# Nanobody mutations against a zinc-binding alcohol dehydrogenase

A phenylalanine in a surface loop marks this site on the target, a zinc-binding alcohol dehydrogenase from the Terrabacteria group. Beside it lie a short strand and two helices. All structures and binding effects here are predictions drawn from modelled interfaces, not measurements.

Target sequence, possibly a single domain: MAIFGQGVMGLAVTQLARLNGATVIAVDTMPRRLALVQELGAEYTLDANAFDAAQAIKALTNHRGADVSIEITGAYNALQSAVRAAAYNSRVVVAGFFQGDGRGVFLGEEFHHNRIQIIASQISGSAPRLAYRWDRLRLNQTIMQLQAQGRLKLTCLISHTFEAQQAAQALRLLDEHTADVVQVVLEF

Starting nanobody: QVQLVETGGGLVQAGGSLRLSCAASGSTFSIKLMGWFRQAPGKEREFVATIYRRGDLTYYADSVKGRFTISRDNGKNMVYLQMHSLKPEDTAIYYCAAQRGILTVEEEYYDYWGQGTQVTVSS

Computed backbone of the complex, before any changes:
């Protein structure tokens, strides 16, 4: 499984994928996030600024590609890489939110030739195919149980904590030092 | 606790060839990437090439593509840098480096470093 984007959501998805028995190839451009996701169980971590992520994923999978690609960044160039990285007749699950035009996504290449599926993963509730067993209450209870059991680690994702009175400093950190940030928390 | 030892440095004329070797010893099982960096006099250390443990993923700096080839000997924990068509600007101390799992060119994520071997390319 290839997971594009190692912000808070990607770091959580990586842990959940490992709990489901997936081998995770984690992709990001920020080395601090790659170091953290390695500690959280990613088998491989890729700096997409250093490597063509799709070529690297294909090499790591004996040229087959990822059985599932998960795109979380909301960047169209990462979506294009996720499509290029996927195995024949495999799916790209889009959990990221995209703004603007879909520039840099080439549907006449690997998407077409490899019969790739692009599937939206919307935040609201369970997927319709799973709704007969899973609702929001069950999902929330399961996540809380995994955290209570120490099987899902969320507190280590907090990179910075500020007093609520220091909100301007927190926003300046997010704006000026993005590479050092995973999750900022304000305490009231 | 990994030790890296480089060999094969020396003086060569422009257009010549050298082969650098890196032997890894100690607790090497956890190493997933090995590679080469270089530092010319008065410059920052720069990435040259890297190879994944399985030998099927390689990456090169643009300045050496087509001239340098990185390879490894499976089971001996040896990595080689074959250098062809050497130029005076290739003059540097060449360092072997290793890391446990981040496929990156950023030197701060390489956990283990050799002492370096001098390569001097005369015009």
């Amino acid at each position: 499984m290839a997971i594009f984007g190692q912000g808070v959501m990607g770091l959580a998805v990586t842990q959940l994928a490992r709990l489901n028995g997936a081998t995770v190839i984690a992709v990001d451009t920020m080395p601090r996030r790659l170091a953290l996701v390695q500690e959280l169980g990613a088998e491989y971590t890729l700096d997409a600024n250093a490597f063509d992520a799709a070529q690297a994923i294909k090499a790591l999978t004996n040229h087959r590609g990822a059985d599932v690609s998960i795109e979380i960044t909301g960047a169209y160039n990462a979506l294009q890489s996720a499509v290029r990285a996927a195995a024949y007749n495999s799916r790209v699950v889009v959990a990221g939110f995209f703004q603007g035009d879909g520039r840099g996504v080439f549907l006449g290449e690997e998407f077409h030739h490899n019969r790739i599926q692009i599937i939206a993963s919307q935040i609201s509730g369970s997927a319709p195919r799973l709704a007969y067993r899973w609702d929001r209450l069950r999902l929330n209870q399961t996540i809380m149980q995994l955290q209570a059991q120490g099987r899902l680690k969320l507190t280590c994702l907090i990179s910075h904590t500020f007093e609520a009175q220091q909100a301007a400093q927190a926003l300046r950190l997010l704006d000026e030092h993005t590479a050092d940030v995973v999750q900022v928390v304000l305490e009231f | 606790q990994v030790q890296l030892v480089e060999t094969g440095g020396g003086l060569v004329q422009a257009g010549g060839s050298l082969r650098l070797s890196c032997a890894a010893s100690g607790s090497t099982f956890s190493i997933k990437l090995m590679g080469w960096f270089r530092q010319a006099p008065g410059k920052e250390r720069e990435f040259v090439a890297t190879i994944y443990r399985r030998g099927d993923l390689t990456y090169y700096a643009d300045s050496v593509k087509g001239r340098f080839t990185i390879s490894r000997d499976n089971g001996k924990n040896m990595v080689y840098l074959q250098m062809h068509s050497l130029k005076p600007e290739d003059t540097a101390i060449y360092y072997c480096a290793a890391q446990r799992g981040i496929l990156t060119v950023e030197e701060e994520y390489y956990d283990y470093w050799g002492q370096g071997t001098q390569v001097t390319v005369s015009s």

Numbering is sequential along each chain, with no antibody scheme applied. Initially, the binder's CDR3 runs along the target's strand at Thr45 to Asp47 and reaches the helix carrying Pro31, while CDR2 lies against Phe51, Ala59 and Leu60. Each candidate is made from the parent, the best design so far, and compared with it.

Candidate 1. The Tyr109→Gln variant is predicted to bind more weakly than the parent. This CDR3 tyrosine rests on the target's Pro31 and hydrogen-bonds to the backbone of Arg32. Glutamine yields no reliable pose, so its contacts cannot be read, but it lacks the flat ring that suits a proline surface. The parent stays.

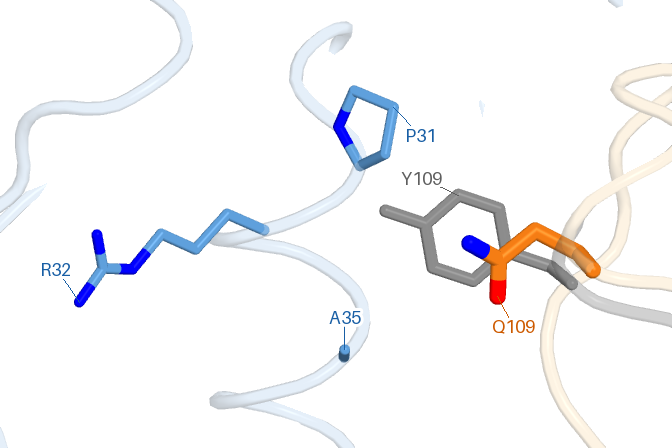
Tyr109→Gln near the target's Pro31, Arg32 and Ala35, with the old side chain gray, the new one orange and target residues blue. In every panel, a dashed line is a polar contact in that particular model; the discussion ignores those that don't recur across predictions.

Candidate 2. In comparison to the parent, the binder carrying Leu103→Ile shows essentially no change in predicted affinity. Both CDR3 residues pair their backbone with the target's Thr45 and Asp47 and lie against Leu46 and Phe51. Isoleucine also leans on Thr45, and the binder's Leu57 reaches Phe51, to no evident benefit. The mutation is not kept.

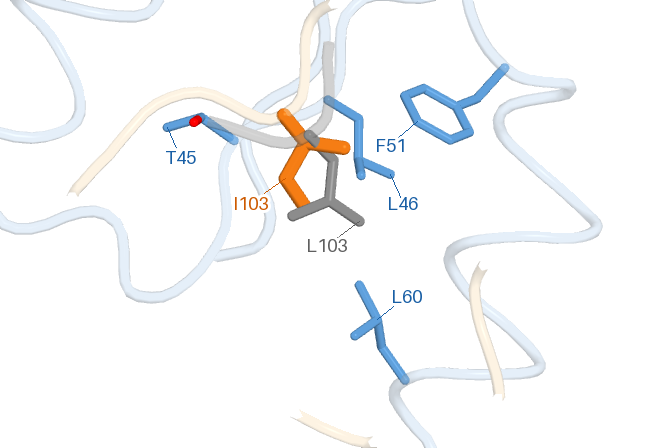
Leu103→Ile with the target's Thr45, Leu46, Phe51 and Leu60.

Candidate 3. The Asp56→Tyr form is expected to grip the target about as tightly as the parent. Aspartate at this CDR2 position only grazes the target's Ala59, and tyrosine does the same. The added ring apparently finds no surface to cover, and Asp56 stays.

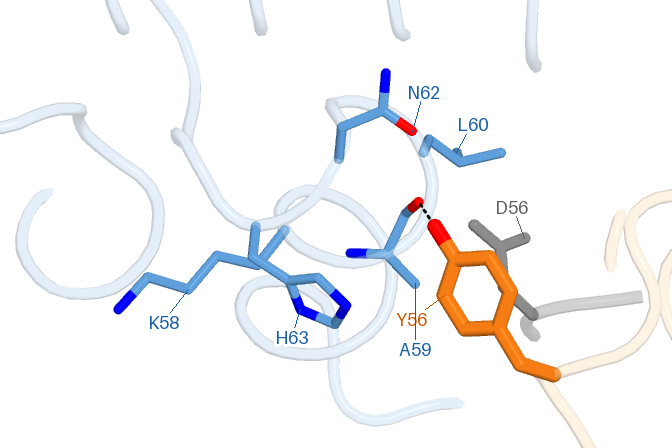
Asp56→Tyr beside the target's Ala59, Leu60 and His63.

Candidate 4. With Ile102→Glu, modelled binding is weaker than the parent's. The CDR3 isoleucine sits on the target's helical Leu34 and Ala35, whereas the glutamate variant cannot be placed with confidence. A carboxylate probably pays to shed water against this nonpolar patch and gets little back. The mutation is dropped.

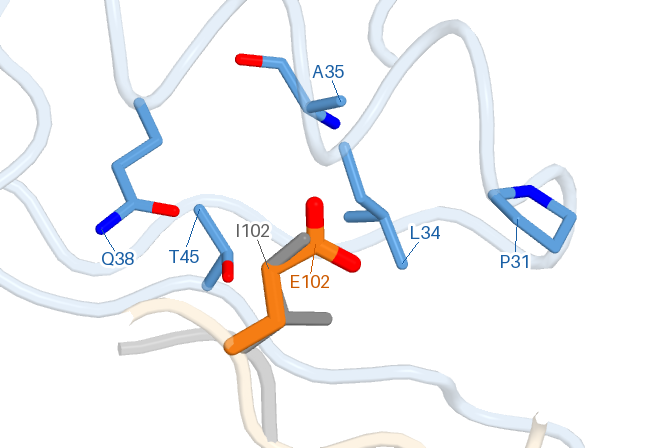
Ile102→Glu near the target's Leu34, Ala35 and Gln38.

Candidate 5. Relative to the parent, the binder carrying Arg54→Thr shows a predicted gain in affinity. Neither residue makes lasting contact with the target from this CDR2 position. The binder's Leu57 now meets the target's Phe51, but it also did so in candidate 2 without a gain, so the contacts leave the result unexplained. This becomes the parent.

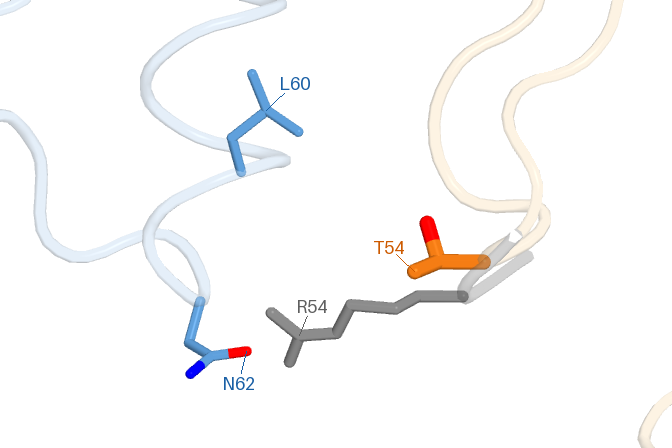
Arg54→Thr with the target's Leu60 and Asn62.

Candidate 6. The Tyr109→Gln form, now made on the Thr54 parent, is predicted to grip much less tightly. Once more, tyrosine's contacts with the target's Pro31 and Arg32 backbone give way to an uncertain pose. Losses on both backgrounds suggest that hydrogen-bonding ability alone cannot replace this residue. Tyr109 stays.

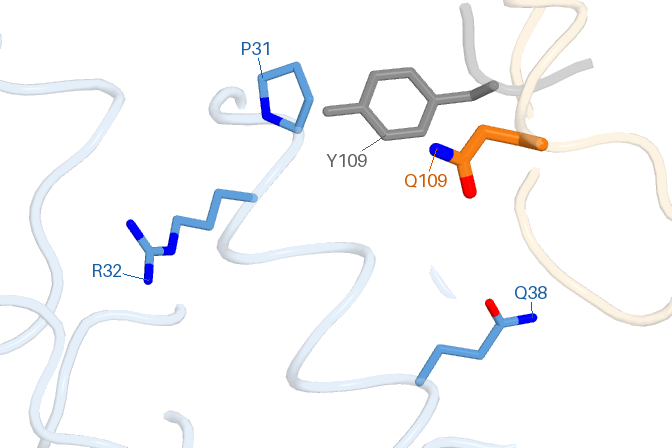
Tyr109→Gln near the target's Pro31, Arg32 and Gln38.

Candidate 7. The Leu103→Met variant binds more tightly than the parent in the prediction. Methionine keeps the backbone hydrogen bonds to the target's Thr45 and Asp47 and the packing on Leu46, but gives up leucine's packing on Thr45 and Phe51. Lost contacts do not explain a gain, though an unbranched chain may fit beside the strand more easily than leucine or isoleucine. Met103 is carried forward.

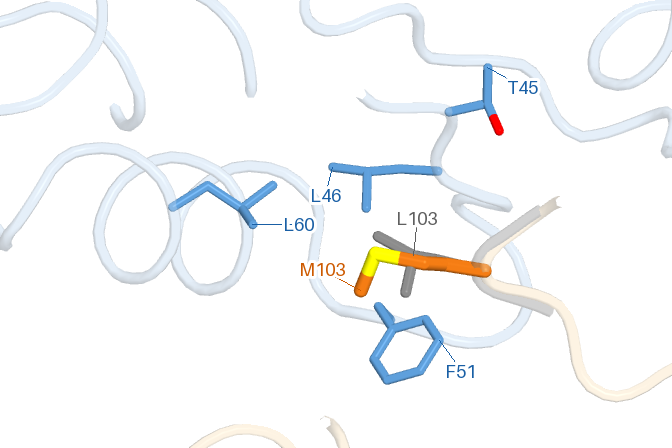
Leu103→Met with the target's Thr45, Leu46 and Phe51.

Candidate 8. Compared with the parent, the binder carrying Asp56→Glu/Ile102→Val shows higher predicted affinity. Asp56 only brushes the target's Ala59 and His63, while the longer glutamate lies on Ala59 and hydrogen-bonds to His63. Valine keeps isoleucine's hold on the target's Leu34 and Ala35 but not on Pro31 and Thr45, and its backbone takes over a hydrogen bond to Gln38 from the binder's Gly101. The binder's Lys32 also settles on the target's Tyr44. Neither mutation is tested alone, so the credit cannot be divided, and both enter the parent.

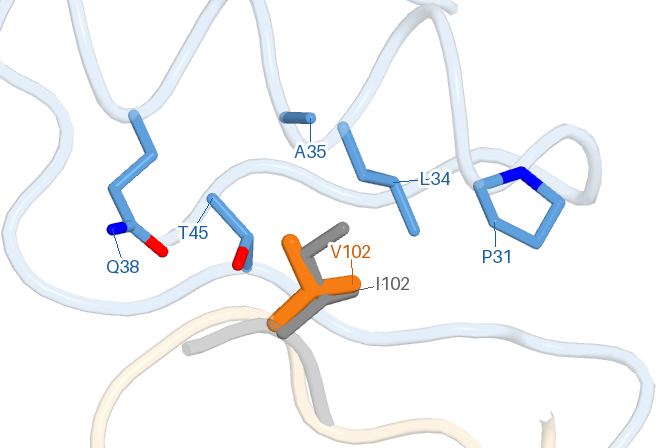
Ile102→Val with the target's Pro31, Leu34, Ala35, Gln38 and Thr45.

Candidate 9. The Val102→Ser form is expected to hold the target less tightly. Serine hydrogen-bonds to the target's Thr45 but gives up Leu34, Ala35 and Gln38. Some packing appears elsewhere, yet the binder's Lys32 loses the target's Glu43 and Tyr44, and its Thr104 loses a hydrogen bond to Asp47. Taken with the glutamate result, this suggests that position 102 needs a nonpolar side chain. Val102 stays.

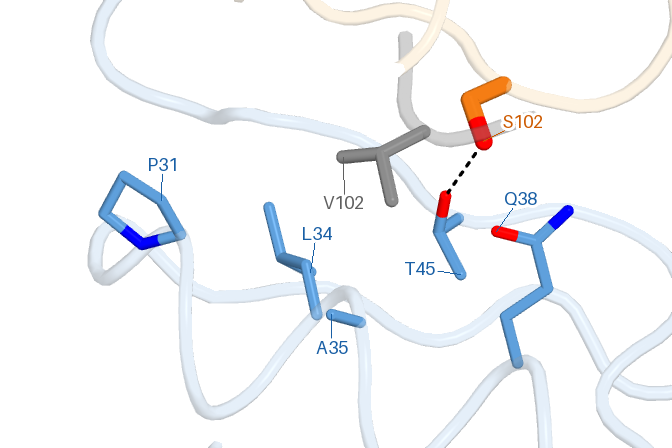
Val102→Ser near the target's Leu34, Ala35, Gln38 and Thr45.

Candidate 10. Set against the parent, the Tyr59→Thr variant is predicted to bind more tightly. By this stage the CDR2 tyrosine only rests on the target's Ala50. Threonine keeps that contact and recovers two that tyrosine made at the start, a hydrogen bond to the Ala50 backbone and packing on Phe51. The binder's Val105 also reaches Ala50. A compact side chain with both a hydroxyl and a methyl seems to fit this loop better, and Thr59 is adopted.

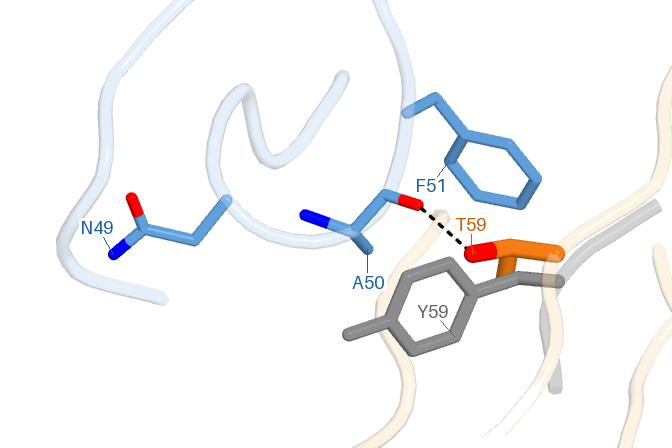
Tyr59→Thr against the target's Asn49, Ala50 and Phe51.

Candidate 11. In comparison to the parent, the binder carrying Leu57→Tyr shows a large loss of predicted affinity. Tyrosine keeps this CDR2 leucine's contacts with the target's Phe51, Gln55 and Ala56, and adds a hydrogen bond to the Asp52 backbone. However, the binder's Thr59, Val102 and Thr104 lose contacts with the target's Ala50, Gln38 and Pro31, respectively. The bulkier ring may nudge the whole binder out of place. The parent stays.

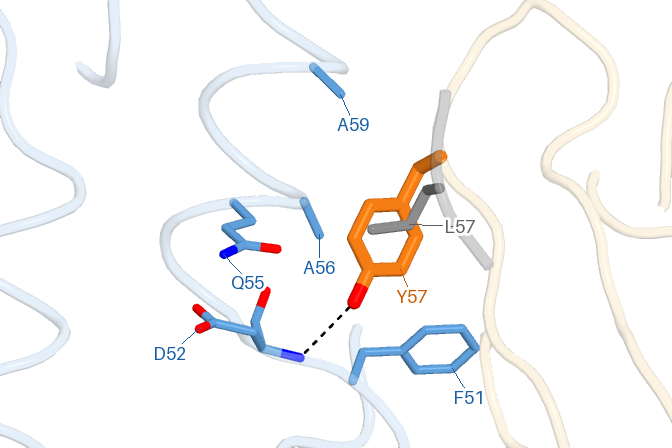
Leu57→Tyr among the target's Phe51, Asp52, Gln55 and Ala56.

Candidate 12. The Leu57→Gly form grips far less tightly in the model. Glycine abandons the target's Phe51, Gln55 and Ala56 and merely skims Ala59, while the binder's Val102 and Thr104 again lose Gln38 and Pro31. With both a larger and a smaller residue faring badly, leucine appears well sized for this spot and is retained.

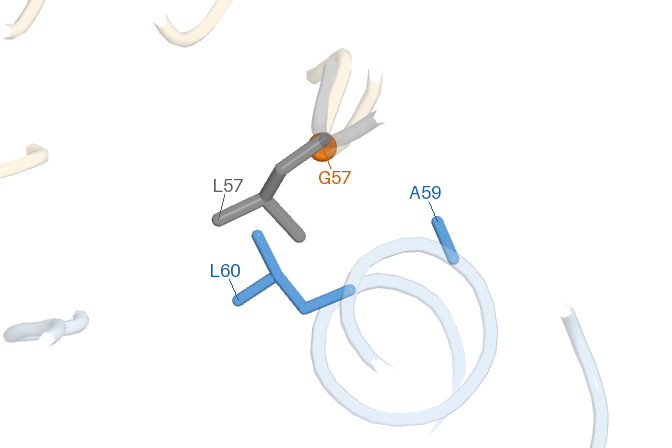
Leu57→Gly near the target's Ala59 and Leu60, with the old binder overlaid on the new pose.

Candidate 13. The Met34→Val variant and the parent are predicted to bind about equally. Neither CDR1 side chain has a stable contact with the target, which plausibly explains the tolerance. The backbone hydrogen bond from the binder's Val102 to the target's Gln38 disappears at no clear cost, so that bond may matter little by itself. Met34 stays.

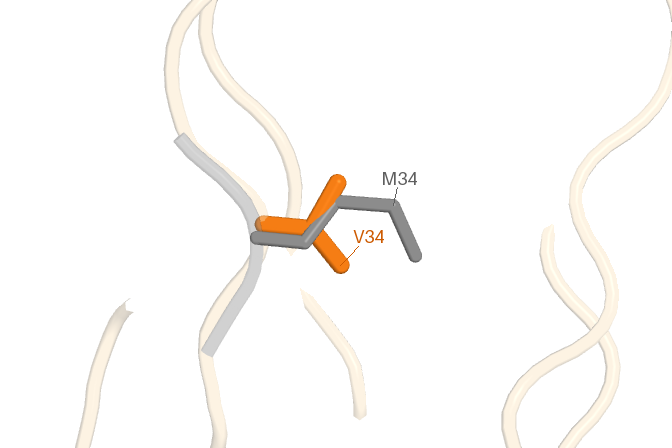
Met34→Val, with no target residue close enough to be drawn.

Candidate 14. Relative to the parent, the binder carrying Leu33→Gly shows a steep drop in computed affinity. This CDR1 leucine lies against the target's Phe51, which glycine cannot reach. The binder's Lys32, Tyr52 and Leu57 also lose their packing on the target's Tyr44, Leu60 and Gln55, respectively. Leucine probably both covers the phenyl ring and steadies the surrounding loops. The mutation is discarded.

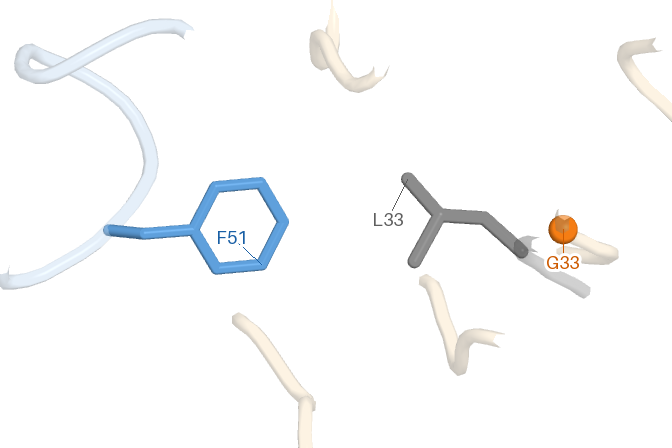
Leu33→Gly beside the target's Phe51.

Candidate 15. The Tyr109→Ile form is predicted to grip the target much less tightly. Isoleucine still meets the target's Pro31 but cannot supply tyrosine's hydrogen bond to the Arg32 backbone. Contacts shift elsewhere, with gains for the binder's Gly101, Met103 and Glu106 and losses for Leu57, Thr59 and Val102. Since polar glutamine also fares poorly, the position seems to need ring and hydroxyl together. Tyr109 remains.

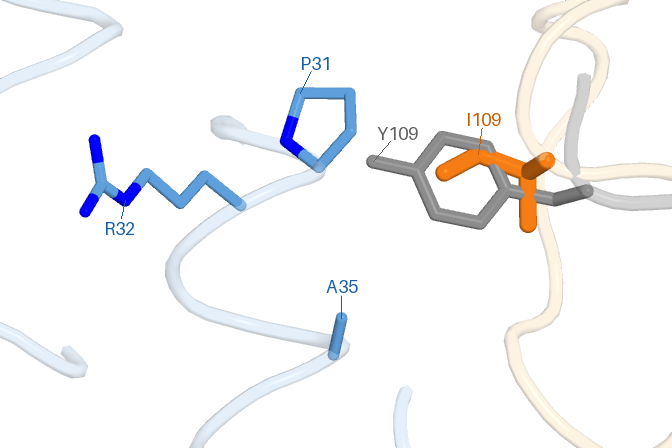
Tyr109→Ile near the target's Pro31, Arg32 and Ala35.

Candidate 16. With Arg53→Trp/Gln99→Leu, predicted binding is about the same as the parent's. Arg53 in CDR2 only grazes the target's Tyr44, and tryptophan makes no lasting contact. Position 99 in CDR3 engages the target with neither residue, and the binder's Thr104 slips off the target's Pro31. The added hydrophobic groups apparently go unused, and neither mutation is kept.

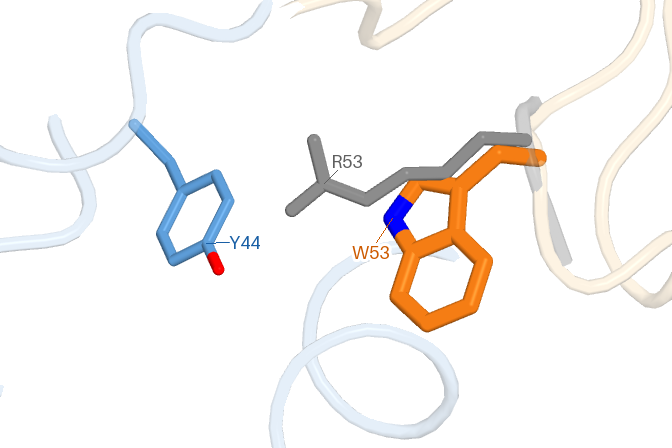
Arg53→Trp near the target's Tyr44.

The best design overall is candidate 10, which carries Arg54→Thr/Asp56→Glu/Tyr59→Thr/Ile102→Val/Leu103→Met. It is predicted to bind far more tightly than the starting nanobody, and its interface is modelled with confidence.

Final nanobody: QVQLVETGGGLVQAGGSLRLSCAASGSTFSIKLMGWFRQAPGKEREFVATIYRTGELTTYADSVKGRFTISRDNGKNMVYLQMHSLKPEDTAIYYCAAQRGVMTVEEEYYDYWGQGTQVTVSS

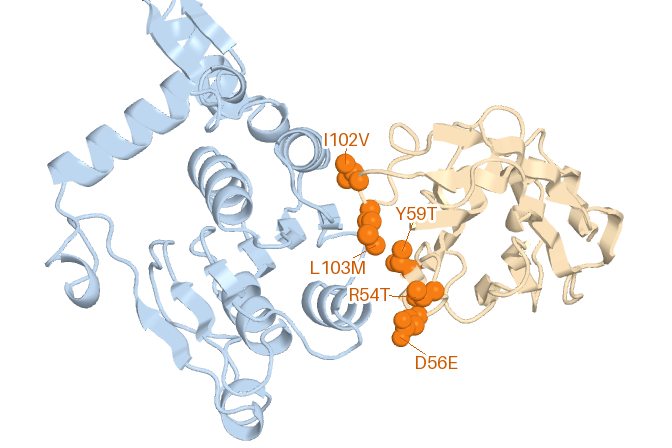
The whole final complex, with the target pale blue, the binder pale orange and side chains that differ from the start shown as orange spheres.

The predictions favor a binder that surrounds the target's Phe51 with modestly sized side chains: leucines at binder positions 33 and 57, joined by Thr50 and by Thr59, which also hydrogen-bonds to the target's Ala50 backbone. Along the target's strand, they favor backbone pairing from binder position 103 to Thr45 and Asp47, with methionine the best side chain tried and Thr104 adding a hydrogen bond to Asp47. On the target's helix, Leu34 and Ala35 call for a nonpolar residue such as valine at binder position 102, while Pro31 and the Arg32 backbone call for tyrosine at 109.

Around the rim, the favored design pairs the binder's Lys32 with the target's Glu43 and Tyr44, its Tyr52 with Leu60 and its Glu56 with His63. It also has threonine at 54, for reasons the contacts do not reveal. The predictions argue against polar or charged side chains at binder position 102, glycine at 33 or 57, a bulky ring at 57, and trading Tyr109 for a residue that offers only packing or only hydrogen bonding.